Researcher: The target is the L,D-TPase catalytic domain-containing protein from Verrucomicrobiota, and the binder is a 79-residue minibinder. Here are the sequences.

Target: MVVSTREQKLALLDRGNVMAIYPVSTSKFGLGDWPGSRFTPLGQLRIAEKIGDNALPGAVFKDRRRTGEIVLANSPGRDPIVTRILWLRGLEAQNANAFSRDIYIHGTPEEWKIGSPASYGCIRMRSGDIIQLYNVVGIGAEVTIVDTPLASAVPALVSAHSMSAANPAPFVMR

Starting binder: QLTPKEVDEEWEKLKAELAKKGLVSDMRQALQFIFQHGGNVSEATLKKKFPSLSLRHLRKLKKIQKGMVENDPEFKKNQ

The two are predicted to dock like this:
């Protein structure tokens, strides 16, 4: 998959074909891998662990464990990690701290903030979207994070005709 | 030293000021530059690199960065 911090989008790929595009929220502070920075790292990473099998939408996690609490989408004053966790491990020197920094792709109840940089370093998704993503990606799946438009990193997107057709069956744009 | 809550509050105040001037990208780039240089970068170097940001804004960014680093548990272990 490819994450564009520029566009706040995640493209799910299969053999070079775009299967879905989801809106995301990455760090509101910036890009990098310095410990304590709350930045979203760039480059090549992989899914090292998947946490939250069969959890309900809004199921709260603390320290990667379910608490038993449910926080509904758009509940005021709360931003726990919810629903699913995909824990990222960096494959390059520029993102080598990603795993120890707890950089995830995860659900958020702040779904109104998705589409803009509003996290503390993680890649945040709507609960419905991360459930779909989680169900089709495996441990070891490659994650590339770029600060360019998706089209610059995903050749299939330069074929705009197939993407502009508004066909809901093969693509999810949220 | 800023607390984690104060780091977030100071960031949002600074962002609101700089958004009015179209300088939020410069603000983020300056914070990244401070991290790249270990937080010890001089105000003079920062002002030269980011001439559109005022010294007051650059001082706030250094204070925010210091709060971020000093609130990190790994940083505290290395003290």
């Amino acid at each position: 998959m490819v994450v564009s911090t520029r566009e706040q989008k995640l493209a799910l790929l299969d053999r070079g074909n775009v299967m879905a595009i989801y809106p995301v929220s990455t760090s509101k502070f910036g890009l990098g891998d310095w410990p304590g920075s709350r930045f979203t790292p760039l480059g090549q990473l992989r899914i090292a662990e998947k946490i939250g099998d069969n959890a309900l939408p809004g199921a709260v996690f603390k320290d990667r464990r379910r608490t038993g609490e449910i926080v509904l989408a758009n509940s005021p004053g709360r931003d726990p990690i919810v629903t699913r966790i995909l824990w990222l491990r960096g494959l390059e020197a520029q993102n080598a701290n990603a795993f120890s920094r707890d950089i995830y792709i995860h659900g958020t109840p702040e779904e109104w903030k998705i589409g803009s940089p509003a996290s503390y370093g993680c890649i945040r998704m709507r609960s419905g979207d991360i459930i779909q993503l989680y169900n089709v990606v495996g441990i070891g799946a490659e994650v590339t994070i770029v600060d360019t438009p998706l089209a610059s990193a995903v050749p299939a997107l330069v074929s705009a005709h197939s993407m502009s057709a508004a066909n809901p069956a093969p693509f999810v744009m949220r | 030293q800023l607390t984690p809550k104060e780091v977030d509050e100071e960031w949002e105040k600074l962002k609101a000021e700089l958004a009015k001037k179209g300088l939020v990208s410069d603000m983020r780039q300056a914070l990244q530059f401070i991290f790249q240089h270990g937080g010890n970068v001089s105000e003079a170097t920062l002002k030269k690199k980011f001439p559109s940001l005022s010294l007051r804004h650059l001082r706030k960014l250094k204070k925010i960065q210091k709060g971020m680093v000093e609130n990190d548990p790994e940083f505290k272990k290395n003290q």

Modeller: The structures are computed, and so are the changes in binding, which come from how a structure prediction model scores each variant's interface; nothing here is measured.

Researcher: The first trial is F35K, in the binder's helix 2. Would you be able to tell me whether it damages the interface between this binder and the target?

Modeller: Yes, binding likely suffers, and by a wide margin, so the starting design remains the baseline. There, the binder's Phe35 packs against target Trp34, Ser37 and Phe39. With Lys35 the model no longer places the side chain with confidence. A likely reason is that a charged, flexible lysine is a poor substitute for a flat aromatic ring beside target Trp34 and Phe39.

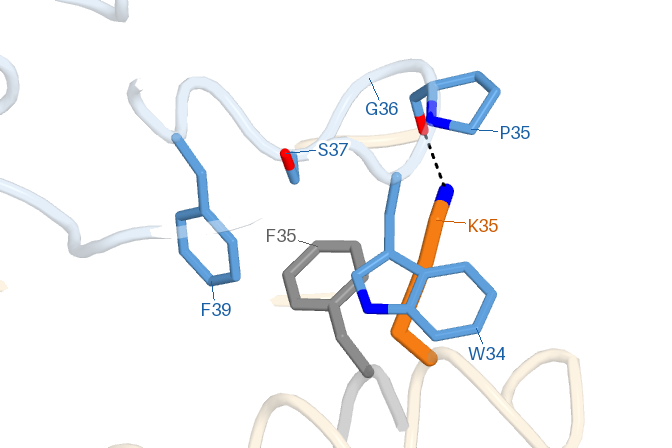
F35K in close-up, with the old side chain in gray, the new one in orange and target residues Trp34, Pro35, Gly36, Ser37 and Phe39 in blue. The close-ups each come from a single predicted structure, whose polar contacts are dashed; a bond that most other predictions lack is treated as absent in the text.

Researcher: One turn further along helix 2 is Gln36. Does Q36M improve binding to the target?

Modeller: No, it's predicted to be roughly neutral, and the baseline stays put. Gln36 packs on target Trp34, and Met36 does the same, although the binder's pose shifts somewhat. Both side chains are long and unbranched, which may be why either one can cover that tryptophan.

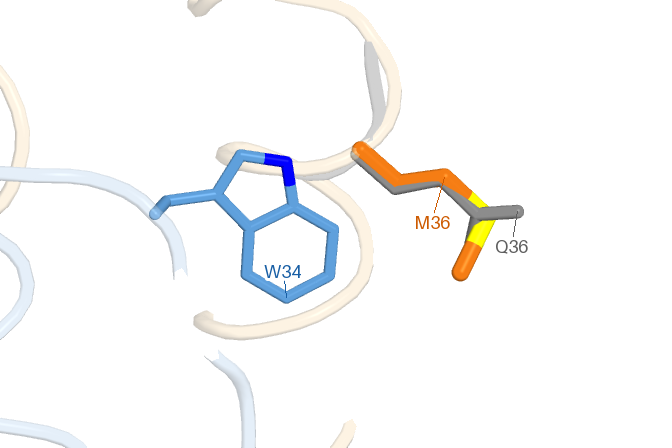
Q36M in close-up, beside target Trp34.

Researcher: Next is Q32R, also in helix 2. Had the designers chosen it, would the binder have held onto the target more firmly?

Modeller: Yes, more firmly, by the model's estimate, and Q32R joins the baseline. The old Gln32 side chain hydrogen-bonds to the backbone of target Leu31 and packs on Leu31 and Phe39. Arg32 keeps that hydrogen bond and the Phe39 contact, and now also lies against target Trp34, with a shift in pose. The gain plausibly comes from arginine's greater length, which lets one side chain hold the backbone and cover more aromatic surface.

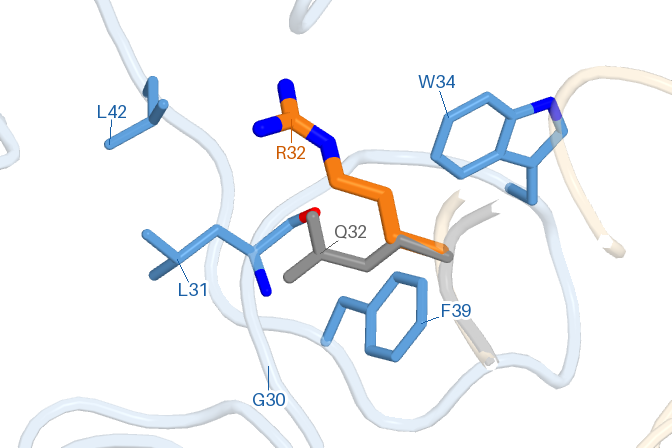
Q32R in close-up, with target residues Gly30, Leu31, Trp34, Phe39 and Leu42.

Researcher: Now a pair, E12K/F75M, with position 12 in helix 1 and position 75 in helix 5. Does the pair damage the interface?

Modeller: Yes, binding likely suffers badly, and the baseline is unchanged. Glu12 forms a salt bridge with target Lys28, whereas Lys12 makes no steady contact. Phe75 has no steady target contact in this baseline, while Met75 packs on target Tyr120. Putting one lysine opposite another probably costs binding through like-charge repulsion, but the two mutations are tested together, so the loss can't be assigned to either.

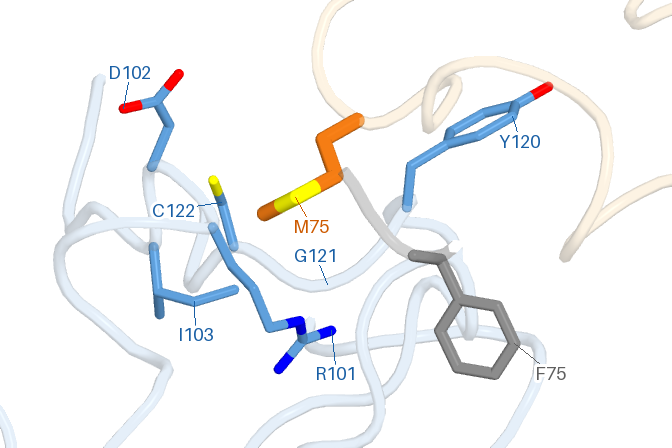
F75M in close-up, with the old binder laid onto the new pose and target residues Arg101, Asp102, Ile103, Tyr120, Gly121 and Cys122.

Researcher: What about K76R, in helix 5? Does it improve binding to the target?

Modeller: No, the prediction is roughly neutral, so the baseline stays as it is. Neither Lys76 nor Arg76 has a steady contact with the target. The swap also keeps the positive charge, so little change is what one would expect.

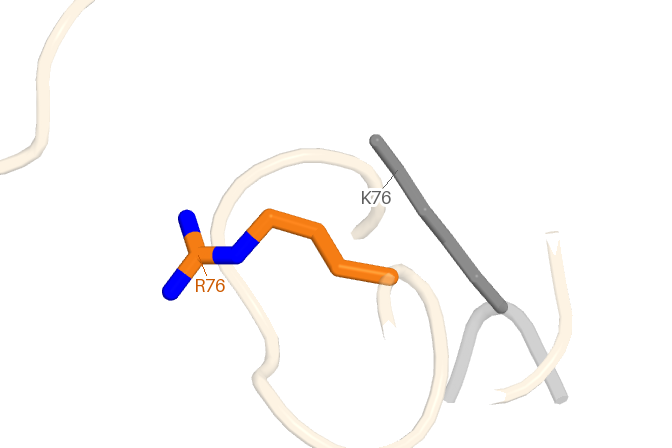
K76R in close-up, with the old binder laid onto the new pose and no target residue close enough to be drawn.

Researcher: Back to helix 1, for D8E. Would the binder have held on more firmly with this mutation?

Modeller: No, less firmly, according to the model, and Asp8 stays in the baseline. Asp8 forms a salt bridge with target Lys28, and it both hydrogen-bonds to and packs on target Tyr120. Glu8 is modelled with every one of those contacts. The acid is simply one carbon longer, and the contacts don't explain the drop.

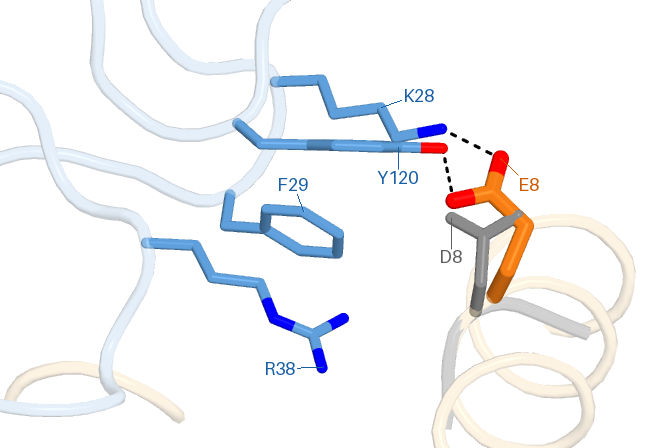
D8E in close-up, with target residues Lys28, Phe29, Arg38 and Tyr120.

Researcher: Trp11 is also in helix 1. Would W11L damage the interface?

Modeller: Yes, a large loss of binding is predicted, and the baseline keeps its tryptophan. Trp11 packs on target Lys28 and Phe29, while Leu11 has no confidently modelled position. Leucine is greasy too, but it is smaller and lacks an aromatic ring, so it probably can't cover the same surface.

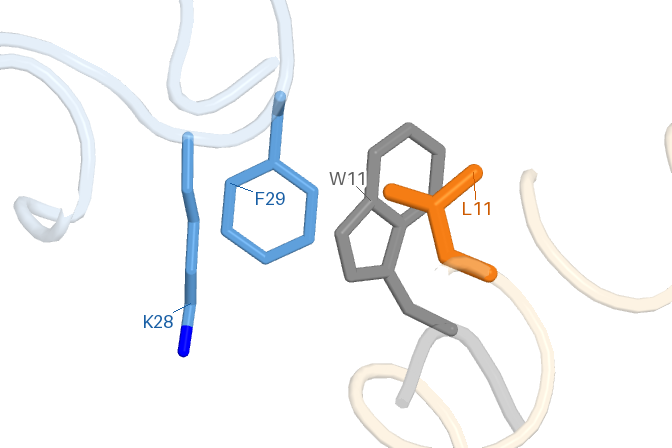
W11L in close-up, with target residues Lys28 and Phe29.

Researcher: Another pair: V7L/R28N, in helices 1 and 2. Does it improve binding to the target?

Modeller: No, it makes predicted binding much worse, and the baseline holds. Position 7 touches target Arg38 only lightly, as valine or as leucine. Position 28 changes more: the Arg28 side chain hydrogen-bonds to the backbone of target Lys28 and packs on target Phe29, while Asn28 keeps only a faint contact with Phe29. Elsewhere, the binder's Trp11 loses target Lys28 and its Met68 loses target Ser37, though Phe35 gains target Gly36. Asparagine is probably too short to do arginine's work, but this trial doesn't separate the two mutations.

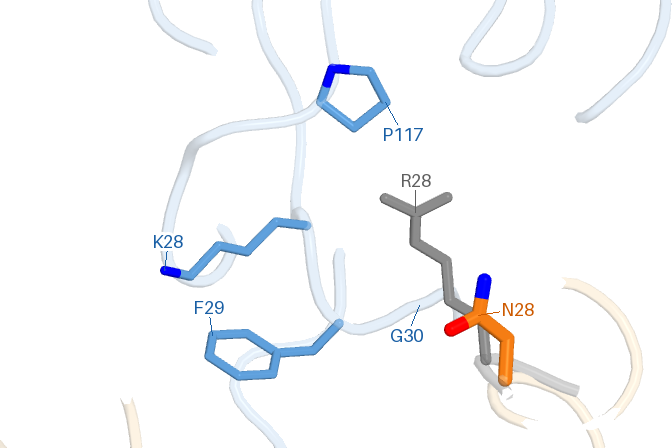
R28N in close-up, with target residues Lys28, Phe29, Gly30 and Pro117.

Researcher: Then E12Q, which changes position 12 by itself. Would it have made the binder hold more firmly?

Modeller: No, less firmly, the model suggests, so Glu12 remains in the baseline. Its salt bridge with target Lys28 is gone, and Gln12 only grazes that lysine. Glutamine is nearly the same size but uncharged, so the lost charge is the likely reason.

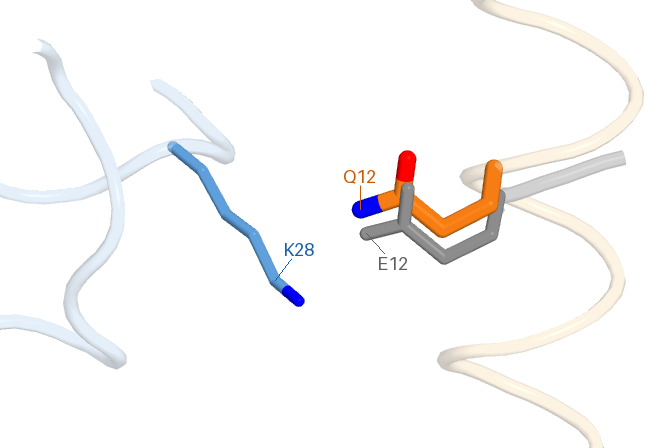
E12Q in close-up, beside target Lys28.

Researcher: Here D8E returns with a neighbor, as V7A/D8E. Does this pair damage the interface?

Modeller: No, it likely benefits binding, and both mutations enter the baseline. Glu8 again keeps the salt bridge with target Lys28 and both interactions with target Tyr120. Ala7 gives up valine's slight touch on target Arg38. Elsewhere, the binder's Met68 gains a contact with Arg38, while its Asp72 loses its contacts with target Pro35 and Gly36. D8E alone is predicted to weaken binding, so the benefit depends on having V7A alongside it. V7A isn't tested alone, and the contacts don't settle why the pair works.

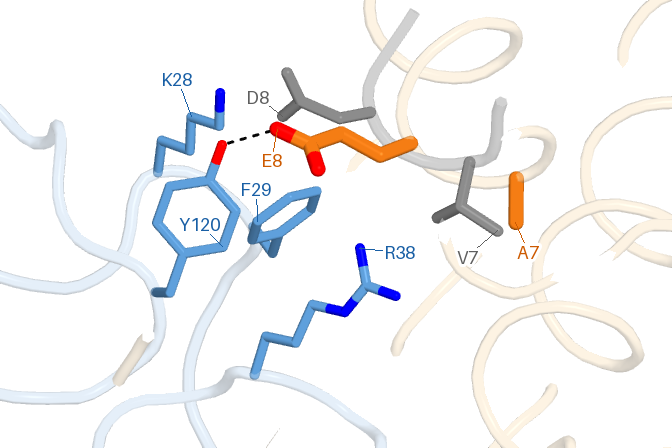
D8E and V7A in close-up, with target residues Lys28, Phe29, Arg38 and Tyr120.

Researcher: With that baseline, E8D/F75H restores the aspartate and changes helix 5 as well. Does it improve binding to the target?

Modeller: No, predicted binding becomes far worse, and neither mutation is kept. Asp8 shows the same salt bridge and Tyr120 contacts as Glu8. Phe75, which packs on target Arg38 in this baseline, becomes a histidine that still packs there and adds a hydrogen bond. On contacts alone the pair looks harmless, so they don't explain the loss, nor does the trial say which mutation causes it.

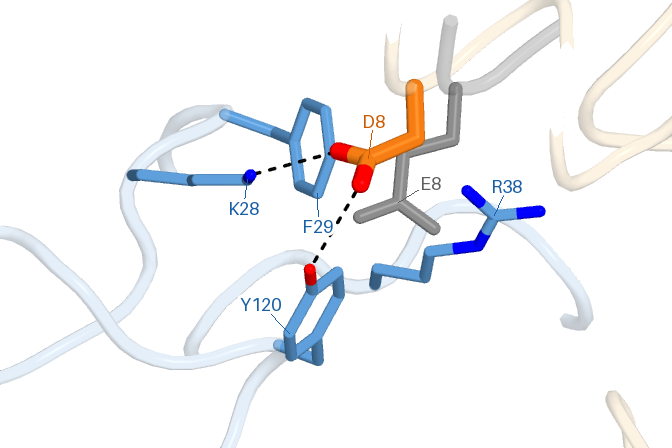
E8D in close-up, with target residues Lys28, Phe29, Arg38 and Tyr120.

Researcher: Position 28 comes up again, with R28W in helix 2. Would the binder have held on more firmly?

Modeller: No, far less firmly, by prediction, and Arg28 stays in the baseline. The hydrogen bond to the backbone of target Lys28 disappears, and Trp28 only brushes Lys28 and Phe29. Tryptophan is large, but it lacks arginine's charge and flexible reach, which probably matter here.

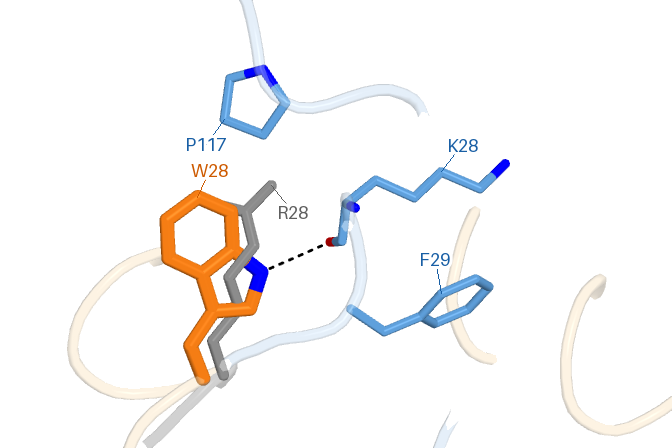
R28W in close-up, with target residues Lys28, Phe29 and Pro117.

Researcher: F35D puts an acid where the lysine was tried. Does it damage the interface?

Modeller: Yes, binding likely suffers heavily, and the baseline keeps Phe35. The phenylalanine's packing on target Trp34, Ser37 and Phe39 gives way to an aspartate with no confident placement. Since lysine fares badly here too, the likelier problem is losing the aromatic ring, not the sign of the charge.

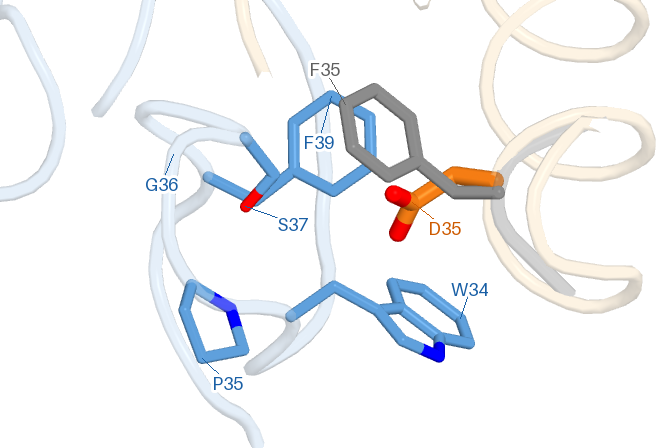
F35D in close-up, with the variant laid onto the earlier design's pose and target residues Trp34, Pro35, Gly36, Ser37 and Phe39.

Researcher: Next, P4L/F75H, with Pro4 in helix 1. Does the pair improve binding to the target?

Modeller: No, the model has it much worse, so the baseline is untouched. Pro4 makes a hydrogen bond to target Arg38 through its backbone; Leu4 packs on Arg38 instead. His75 loses the contact Phe75 has with Arg38, while the binder's Phe35 gains target Gly36. Trading a polar contact for a greasy one against a charged arginine may hurt, but this pair leaves the blame open.

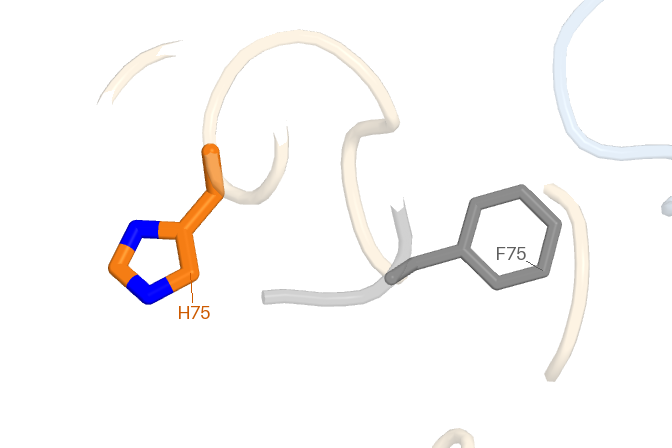
F75H in close-up, with the old binder laid onto the new pose and no target residue close enough to be drawn.

Researcher: And A7T/M27L, in helices 1 and 2? Would it have given a firmer hold?

Modeller: No, a much weaker one is predicted, and the baseline stays. Neither Ala7 nor Met27 has a steady target contact beforehand, and neither replacement is placed with confidence. The contacts therefore offer no explanation, and the two effects can't be separated.

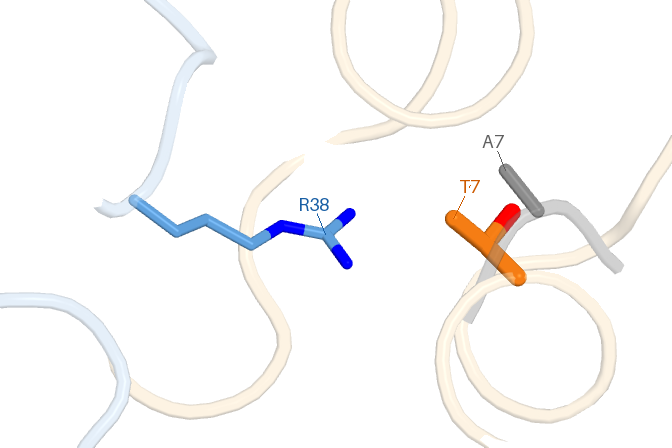
A7T in close-up, with target residue Arg38.

Researcher: P4L also appears by itself. Does it damage the interface?

Modeller: Yes, binding likely suffers greatly, and Pro4 stays. As in the pair, the backbone hydrogen bond to target Arg38 is replaced by leucine packing on it. So P4L is enough for a large predicted loss without F75H, and the lost hydrogen bond is a plausible cause.

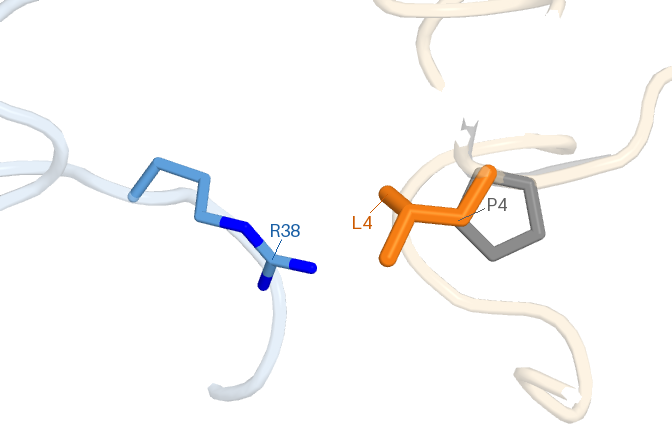
P4L in close-up, with target residue Arg38.

Researcher: Which design stands as the overall best, then?

Modeller: The baseline carrying V7A/D8E and Q32R, which is predicted to bind far better than the starting design.

Final binder: QLTPKEAEEEWEKLKAELAKKGLVSDMRQALRFIFQHGGNVSEATLKKKFPSLSLRHLRKLKKIQKGMVENDPEFKKNQ

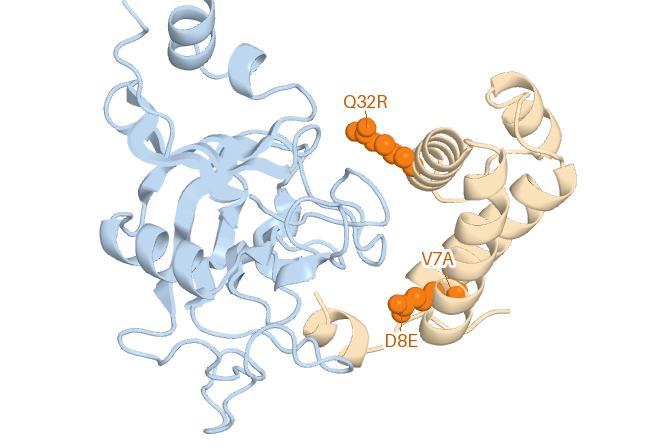
The whole final complex, with the target in pale blue, the binder in pale orange and the side chains that differ from the start as orange spheres.

Researcher: What does this target want from a binder?

Modeller: The predictions favor aromatic side chains at two binder positions: Phe35 against target Trp34, Ser37 and Phe39, and Trp11 against target Lys28 and Phe29. Charged residues at 35, or a smaller leucine at 11, are best avoided.

Around target Lys28, they favor an acid at position 12, since even neutral glutamine is predicted to weaken binding. Glu8 also pairs with Lys28 and touches Tyr120, but its advantage appears only together with Ala7.

Arginine suits positions 28 and 32, where its side chain reaches the target's backbone and packs alongside. Asparagine and tryptophan both do poorly at 28, though asparagine is tried only in a pair. Pro4 is worth keeping for its backbone hydrogen bond to target Arg38.

Position 36 tolerates glutamine or methionine, and position 76 lysine or arginine. Phe75 is less certain: its replacements all fail in company with other mutations. Lys77, modelled in a salt bridge with target Asp63, is never varied, so its importance remains open.